The binder covered a patch of a bacterial O-acetyl-ADP-ribose deacetylase formed mostly by loops, where hydrophobic side chains and glycines lay beside a few polar and charged helical residues. The binder itself was a helical miniprotein of 67 residues. All structures were predicted and all binding outcomes inferred from them; nothing was measured.

Target sequence: MGSREKIEIVKGDITEMEVDAIVNAANTSLFLGSGVAGAIRKKGGDVIQAECDKLGPVPLGEAVVTGAGNLKAKYVIHAAGMHLGGSVSEDSLRKATKNSLLRAEEKGVKTIAFPAIGTGIGGFPVERCAEVMIDTVLEHLDGESSIEKVYFVLFDDAAFSVFKRYLDQKK

Starting binder sequence: MYRRFFRLLEEAFEDPGTREQYERIKGLYEALVATPGALSGDQIDFYGEALAHVKARGEAKEAARRR

Backbone model:
């Protein structure tokens, strides 16, 4: 069973995913303002922001775990790939993705859902986002891992198609 | 261009500081909003919400001290 078979590209709303953990496209201040992060605060409740206020700030590229409030997931993993209101770099995106996987392993997470990190207000190109994130996940899964399933949950058709196409090329 | 605003706002998430320090950050925000092209509409909304959050944290910190 290859690592690629554990990855699924999904069009949908990450806040509705019934998984052990969802990943938030976080900033280093851990302020849940807009995009995925804003939806997490709205649907999961202000308790998530309150936990974040106690944990932050965190170093660029790090990831930290909170409870999920009213979300269906058990945990939210906040991948701090960018500064407040900023954008990711390839390096910070790779680090934040890897650290999210490491936090997931530490919690015994078997199912995890990622958004496209950094493509919102920060404007990181979605094609490069898919390449960096999928490659990072494949590298992690090629090692020893308890993770059984990784979802990439994309809200719009364009992002979904980009991620799907890249994953298909990895055959 | 207003790199001081961004730095001061991030520092306020670490420690909200005084009302005077908040008002300084708010003044910088208002100057950026008033400057054509400095912030996009999405950025105006995002930083406005971030500033409101920092203000609320500072007020909560002050209320806890006066308890």
């Amino acid at each position: 069973m290859g690592s690629r078979e554990k990855i699924e590209i999904v069009k949908g709303d990450i806040t509705e995913m019934e998984v052990d953990a969802i990943v938030n496209a976080a900033n280093t201040s851990l302020f849940l303002g807009s995009g995925v992060a804003g939806a997490i605060r709205k649907k999961g409740g202000d308790v998530i922001q309150a936990e974040c206020d106690k944990l932050g700030p965190v170093p660029l590229g790090e990831a930290v775990v909170t409870g999920a409030g009213n979300l269906k997931a058990k945990y939210v993993i906040h991948a701090a790939g960018m500064h407040l209101g900023g954008s990711v770099s390839e390096d910070s995106l790779r680090k934040a993705t890897k650290n999210s996987l490491l936090r997931a392993e530490e919690k015994g997470v078997k199912t995890i859902a990622f958004p496209a990190i950094g493509t919102g207000i920060g404007g990181f190109p979605v094609e490069r986002c898919a390449e960096v994130m999928i490659d990072t996940v494949l590298e992690h899964l090629d090692g020893e891992s308890s993770i059984e399933k990784v979802y990439f949950v994309l809200f719009d058709d364009a992002a979904f198609s980009v991620f799907k196409r890249y994953l298909d090329q990895k055959k | 261009m207003y790199r001081r605003f961004f730095r001061l706002l991030e520092e306020a998430f670490e420690d909200p500081g005084t009302r005077e320090q908040y008002e300084r950050i708010k003044g910088l925000y208002e100057a950026l909003v008033a400057t054509p092209g400095a912030l996009s509409g999405d950025q105006i909304d995002f930083y406005g919400e971030a500033l409101a959050h920092v203000k609320a944290r500072g007020e909560a910190k002050e209320a806890a001290r006066r308890r």

In the starting model, the binder's first helix lay against target Ser29, Phe31, Pro57, His83 and Leu84. Its third helix ran from target Ile121 and Gly85 across Phe31 to Gln49 and Asp53. Each variant was made from, and compared with, the best design so far, termed the baseline.

The Glu14Ala variant was predicted to perform better against the target than the baseline. Both side chains rested on target Pro57 from the first helix, and in the variant binder Arg57 gained a salt bridge to target Asp53. A methyl group may suit the nonpolar proline ring better than a carboxylate does, although the new bridge could also have contributed. The swap was carried forward.

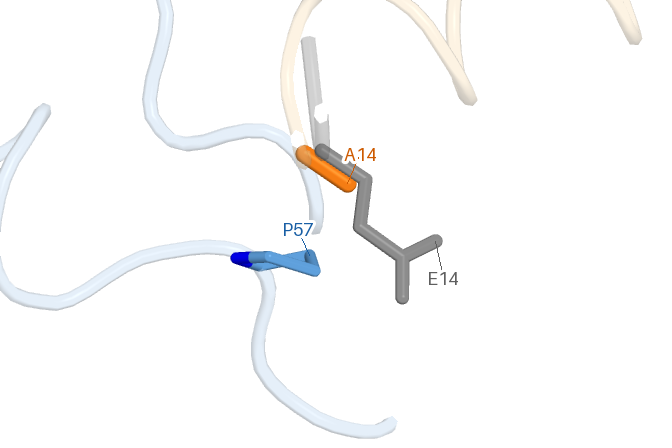
Glu14Ala beside target Pro57, with the old side chain in gray, the new one in orange and the target in blue. Each close-up shows one of several predicted models, with close polar atoms joined by dashes; the text counts only contacts that most of the models share.

Gln43Met with His53Phe likely made a far poorer binder than the baseline. On the third helix, Gln43 had touched target Ile121, while His53 had met target Phe31 and Gln49 and hydrogen-bonded to Asp53. The variant could not be placed reliably on the target. Phenylalanine cannot supply that hydrogen bond, a plausible cause, but the effects of the two swaps were not separated. Neither was kept.

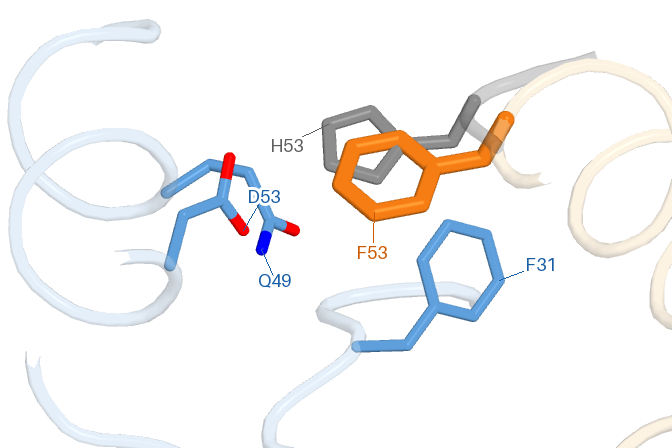
His53Phe with target Phe31, Gln49 and Asp53.

With Ala50Pro, the binder's modelled hold on the target became much looser. Ala50 had sat against target Phe31, and no dependable binding arrangement emerged after the swap. Proline lacks the backbone amide hydrogen that a helix needs, so it may have distorted the third helix where it crossed that ring. The baseline stood.

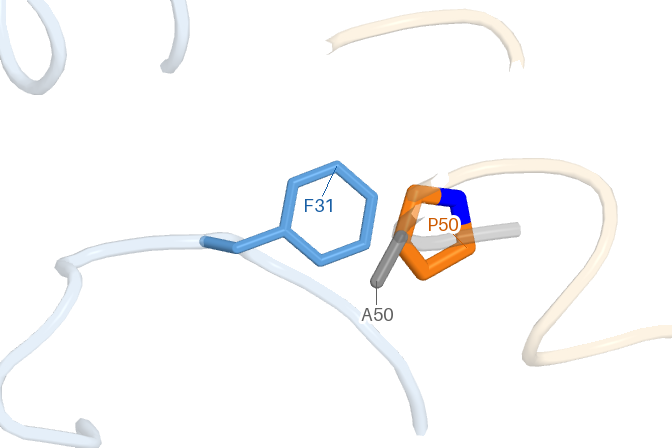
Ala50Pro with target Phe31.

The pairing of Phe13Ile and Tyr47Glu was computed to be strongly destabilizing for binding. Phe13, on the first helix, had contacted target Ser29, Phe31 and Leu84, and Tyr47, on the third, had covered target Gly85. The variant's position on the target was uncertain, and it was dropped. Removing two aromatic rings and adding a charge probably weakened the nonpolar packing, though either swap could have dominated.

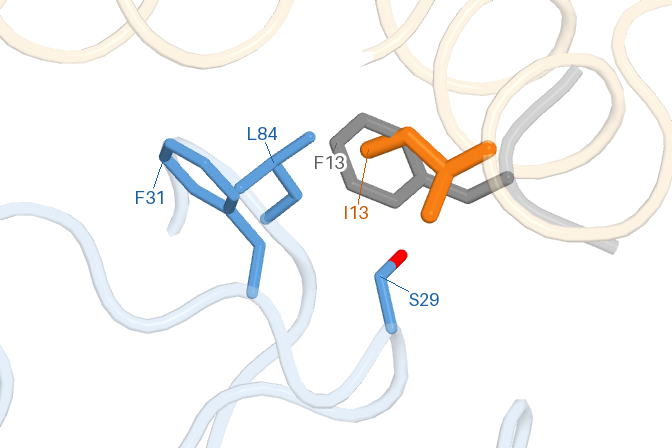
Phe13Ile with target Ser29, Phe31 and Leu84.

Against the target, the Phe46Ser variant performed worse than the baseline in the prediction. From the third helix, Phe46 had spanned target Phe31, Gly33, Leu84, Gly85 and Ile121, whereas serine only grazed Phe31, Gly33 and Ser34. Binder Phe6 gained contact with target Leu84 and Gly85, and binder His53 with target Asp53, but this apparently did not make up for the missing ring. Phe46 was retained.

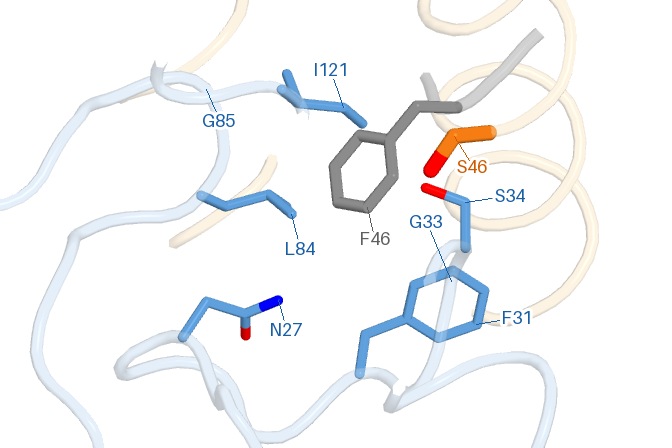
Phe46Ser amid target Phe31, Gly33, Ser34, Leu84, Gly85 and Ile121.

Glu10Ser together with Ala50Phe was expected to give a much poorer binder. In the baseline, Glu10 of the first helix lay against target Leu84, and Ala50 against target Phe31; the variant yielded no trustworthy complex. Serine may have been too short to preserve its contact, or phenylalanine too large for the space available. Both swaps were discarded.

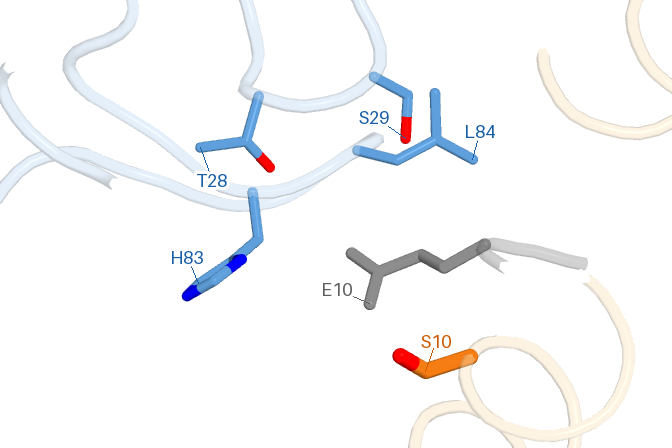
Glu10Ser, laid onto the earlier design's pose, with target Thr28, Ser29, His83 and Leu84.

Combining Leu9Val and Phe13Tyr in the first helix greatly loosened the predicted hold. Both original residues had leaned on target Leu84, with Phe13 also reaching Ser29 and Phe31, and the new contacts could not be assigned with confidence. Valine is shorter than leucine and less suited to helices, while tyrosine adds a hydroxyl that is costly to bury without a partner. Either could explain the result, and the baseline was unchanged.

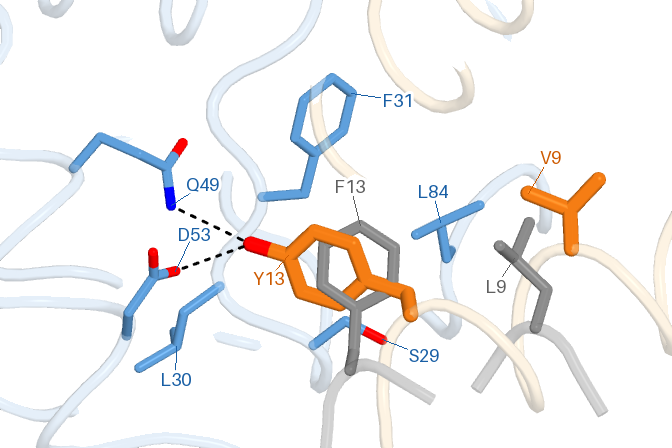
Phe13Tyr and Leu9Val with nearby target residues, including Ser29, Phe31 and Leu84.

Asp42Leu was computed to be neutral for binding. At this third-helix position, aspartate and leucine alike only brushed target Ile121. The site was probably too peripheral for added hydrophobicity to matter, and the swap was not adopted.

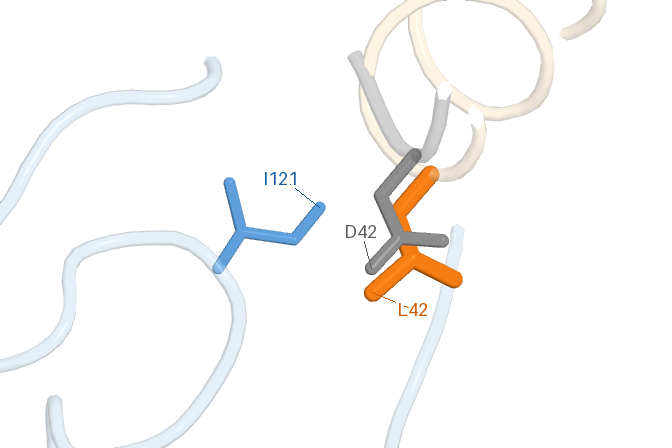
Asp42Leu with target Ile121.

The Glu49Trp variant was predicted to perform far worse than the baseline. Glu49, on the third helix, had lain against target Phe31, and with tryptophan there the binder found no well-defined placement. Although an indole can pack favorably on phenylalanine, its bulk may have kept the helix from approaching the target. The variant was set aside.

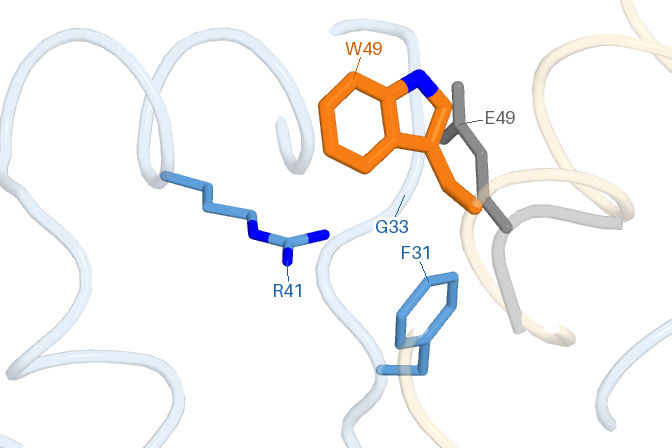
Glu49Trp with target Phe31, Gly33 and Arg41.

Glu49Ala with Arg67Gln gave what was predicted to be a better binder. Ala49 preserved the contact with target Phe31, and binder His53 gained packing against target Asp53. Position 67, at the binder's end, had no consistent target contact in either form. The salt bridge from Glu49 to target Arg41 in the starting model thus appeared dispensable. A small nonpolar residue beside Phe31 seemed the likelier source of the gain, but neither swap was tested alone. Both entered the baseline.

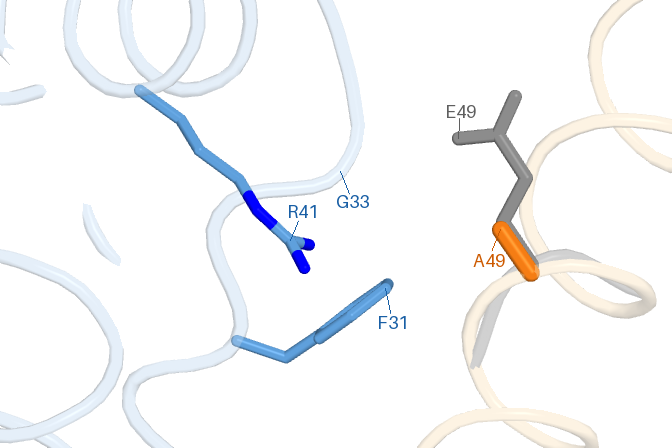
Glu49Ala with target Phe31, Gly33 and Arg41.

After Ala50Val, the computed hold was much looser. Valine still met target Phe31 and additionally reached Leu84, so wider contact did not mean a better fit. Its branched side chain may have crowded a closely packed spot or strained the third helix. This agreed with the proline and phenylalanine variants at the same position, and Ala50 stayed.

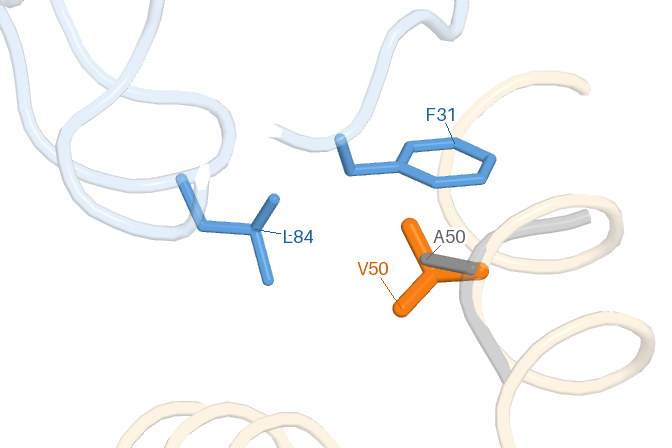
Ala50Val with target Phe31 and Leu84.

Gly17Pro was predicted to stabilize binding. Neither residue at this binder loop position made lasting contact with the target, and binder His53 lost its packing on target Asp53, so the contacts did not explain the gain. Proline may have stiffened the loop after the first helix and helped to hold that helix in place. The swap was carried forward.

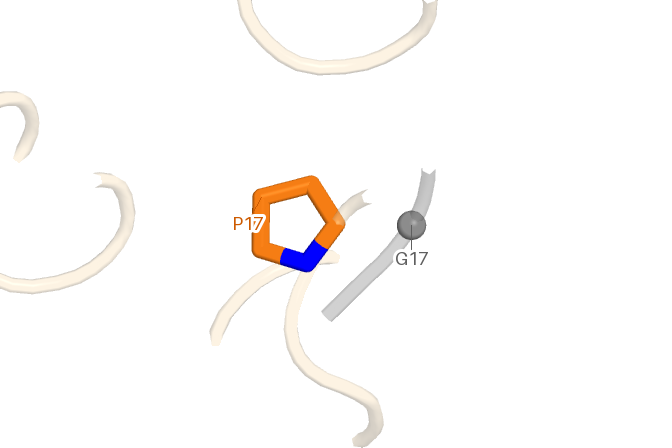
Gly17Pro, with no target residue close enough to be drawn.

The Tyr47Phe variant performed on par with the baseline in the model. Tyr47 had both covered target Gly85 and hydrogen-bonded to its backbone, and phenylalanine kept only the packing. The hydroxyl therefore seemed to add little, perhaps because its bond merely replaced one to water. Tyrosine remained in the baseline.

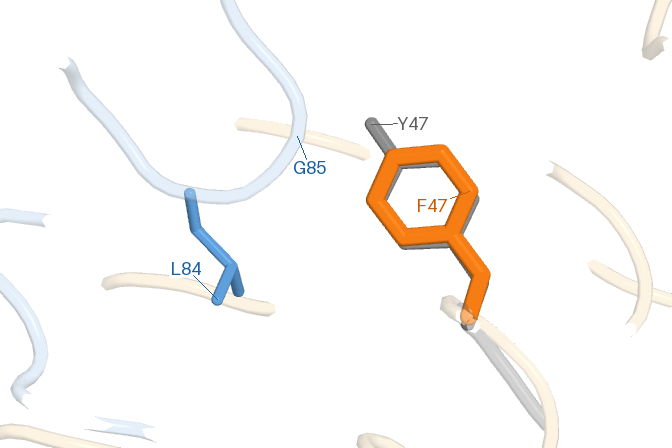
Tyr47Phe with target Leu84 and Gly85.

With Asp42Val, the binder was expected to be about as good as the baseline. Valine settled against target Ile121, which aspartate had scarcely reached. As with leucine, a hydrophobic residue at this edge appeared to offer no net benefit, and the swap was not kept.

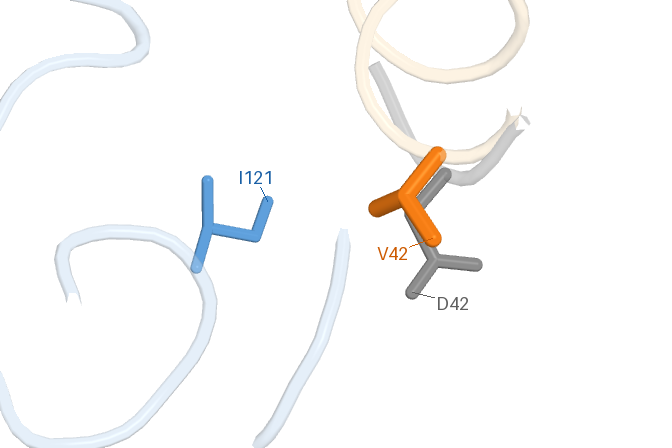
Asp42Val with target Ile121.

Phe46Tyr loosened the modelled hold on the target. Tyrosine retained the ring's contacts, touched target Ser34 and hydrogen-bonded to target Asn27, but binder Ala49 lost contact with target Phe31. Accommodating the hydroxyl may have shifted the helix, or cost more in lost hydration than the new bond repaid. The baseline kept phenylalanine.

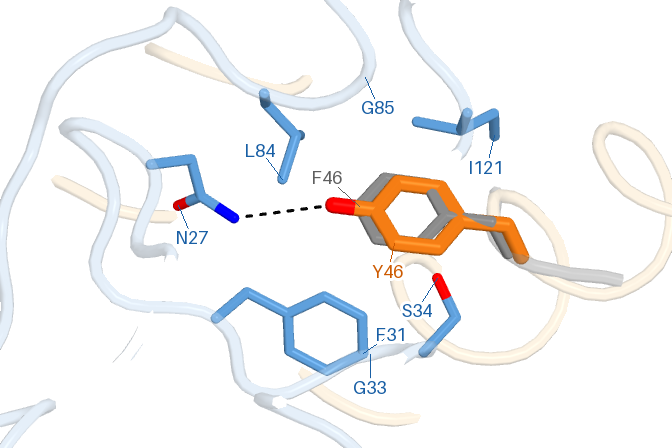
Phe46Tyr amid target Asn27, Phe31, Gly33, Ser34, Leu84, Gly85 and Ile121.

Glu10Gly was computed to destabilize binding. Glu10 had hydrogen-bonded to target His83 and the backbone of Leu84 while resting against that leucine; glycine made only glancing contact with target Ser29 and Leu84. Binder Phe46 and Tyr47 both left target Gly85, which binder Phe6 now touched, and Phe46 picked up target Ser34. Loss of the polar anchor, along with glycine's flexibility, probably let the binder shift. The swap was rejected.

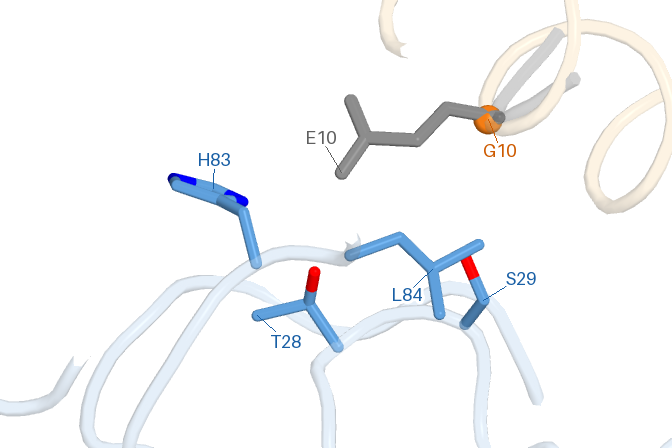
Glu10Gly with target Thr28, Ser29, His83 and Leu84.

The best design overall carried Glu14Ala, Gly17Pro, Glu49Ala and Arg67Gln. It was predicted to bind far better than the starting design, and its interface was modelled with confidence.

Final binder sequence: MYRRFFRLLEEAFADPPTREQYERIKGLYEALVATPGALSGDQIDFYGAALAHVKARGEAKEAARRQ

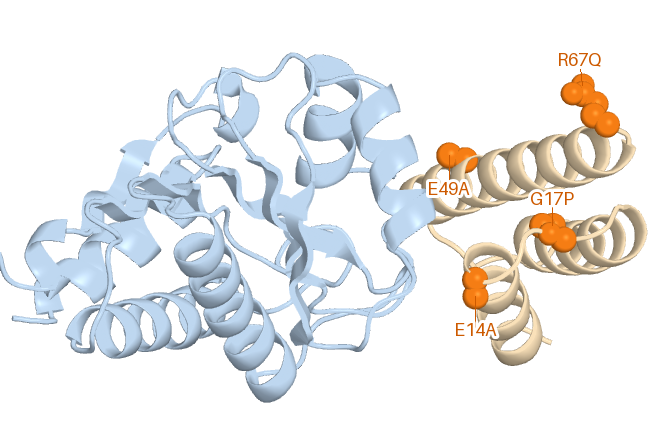
The final complex, with the target in pale blue, the binder in pale orange and the side chains that differ from the start as orange spheres.

Taken together, the predictions favored a binder that fitted closely around target Phe31 and Leu84. Binder position 46 did best with phenylalanine, ahead of both serine and tyrosine, and position 10 with a glutamate able to hydrogen-bond to the target's His83 and Leu84 loop. Alanine was favored at binder positions 49 and 50, facing target Phe31, and at position 14, facing target Pro57, although Ala49 was only tested alongside Gln67. Proline was preferred to glycine at loop position 17. Binder Leu9, Phe13 and His53 also carried the interface and appeared worth preserving, on the weaker evidence of paired swaps, while Arg57 supplied a salt bridge to target Asp53. Binder position 47 accepted either tyrosine or phenylalanine, and hydrophobic residues at position 42 brought no gain. The predictions argued most clearly against tryptophan at 49, valine or proline at 50, glycine at 10, and shrinking or hydroxylating the ring at 46.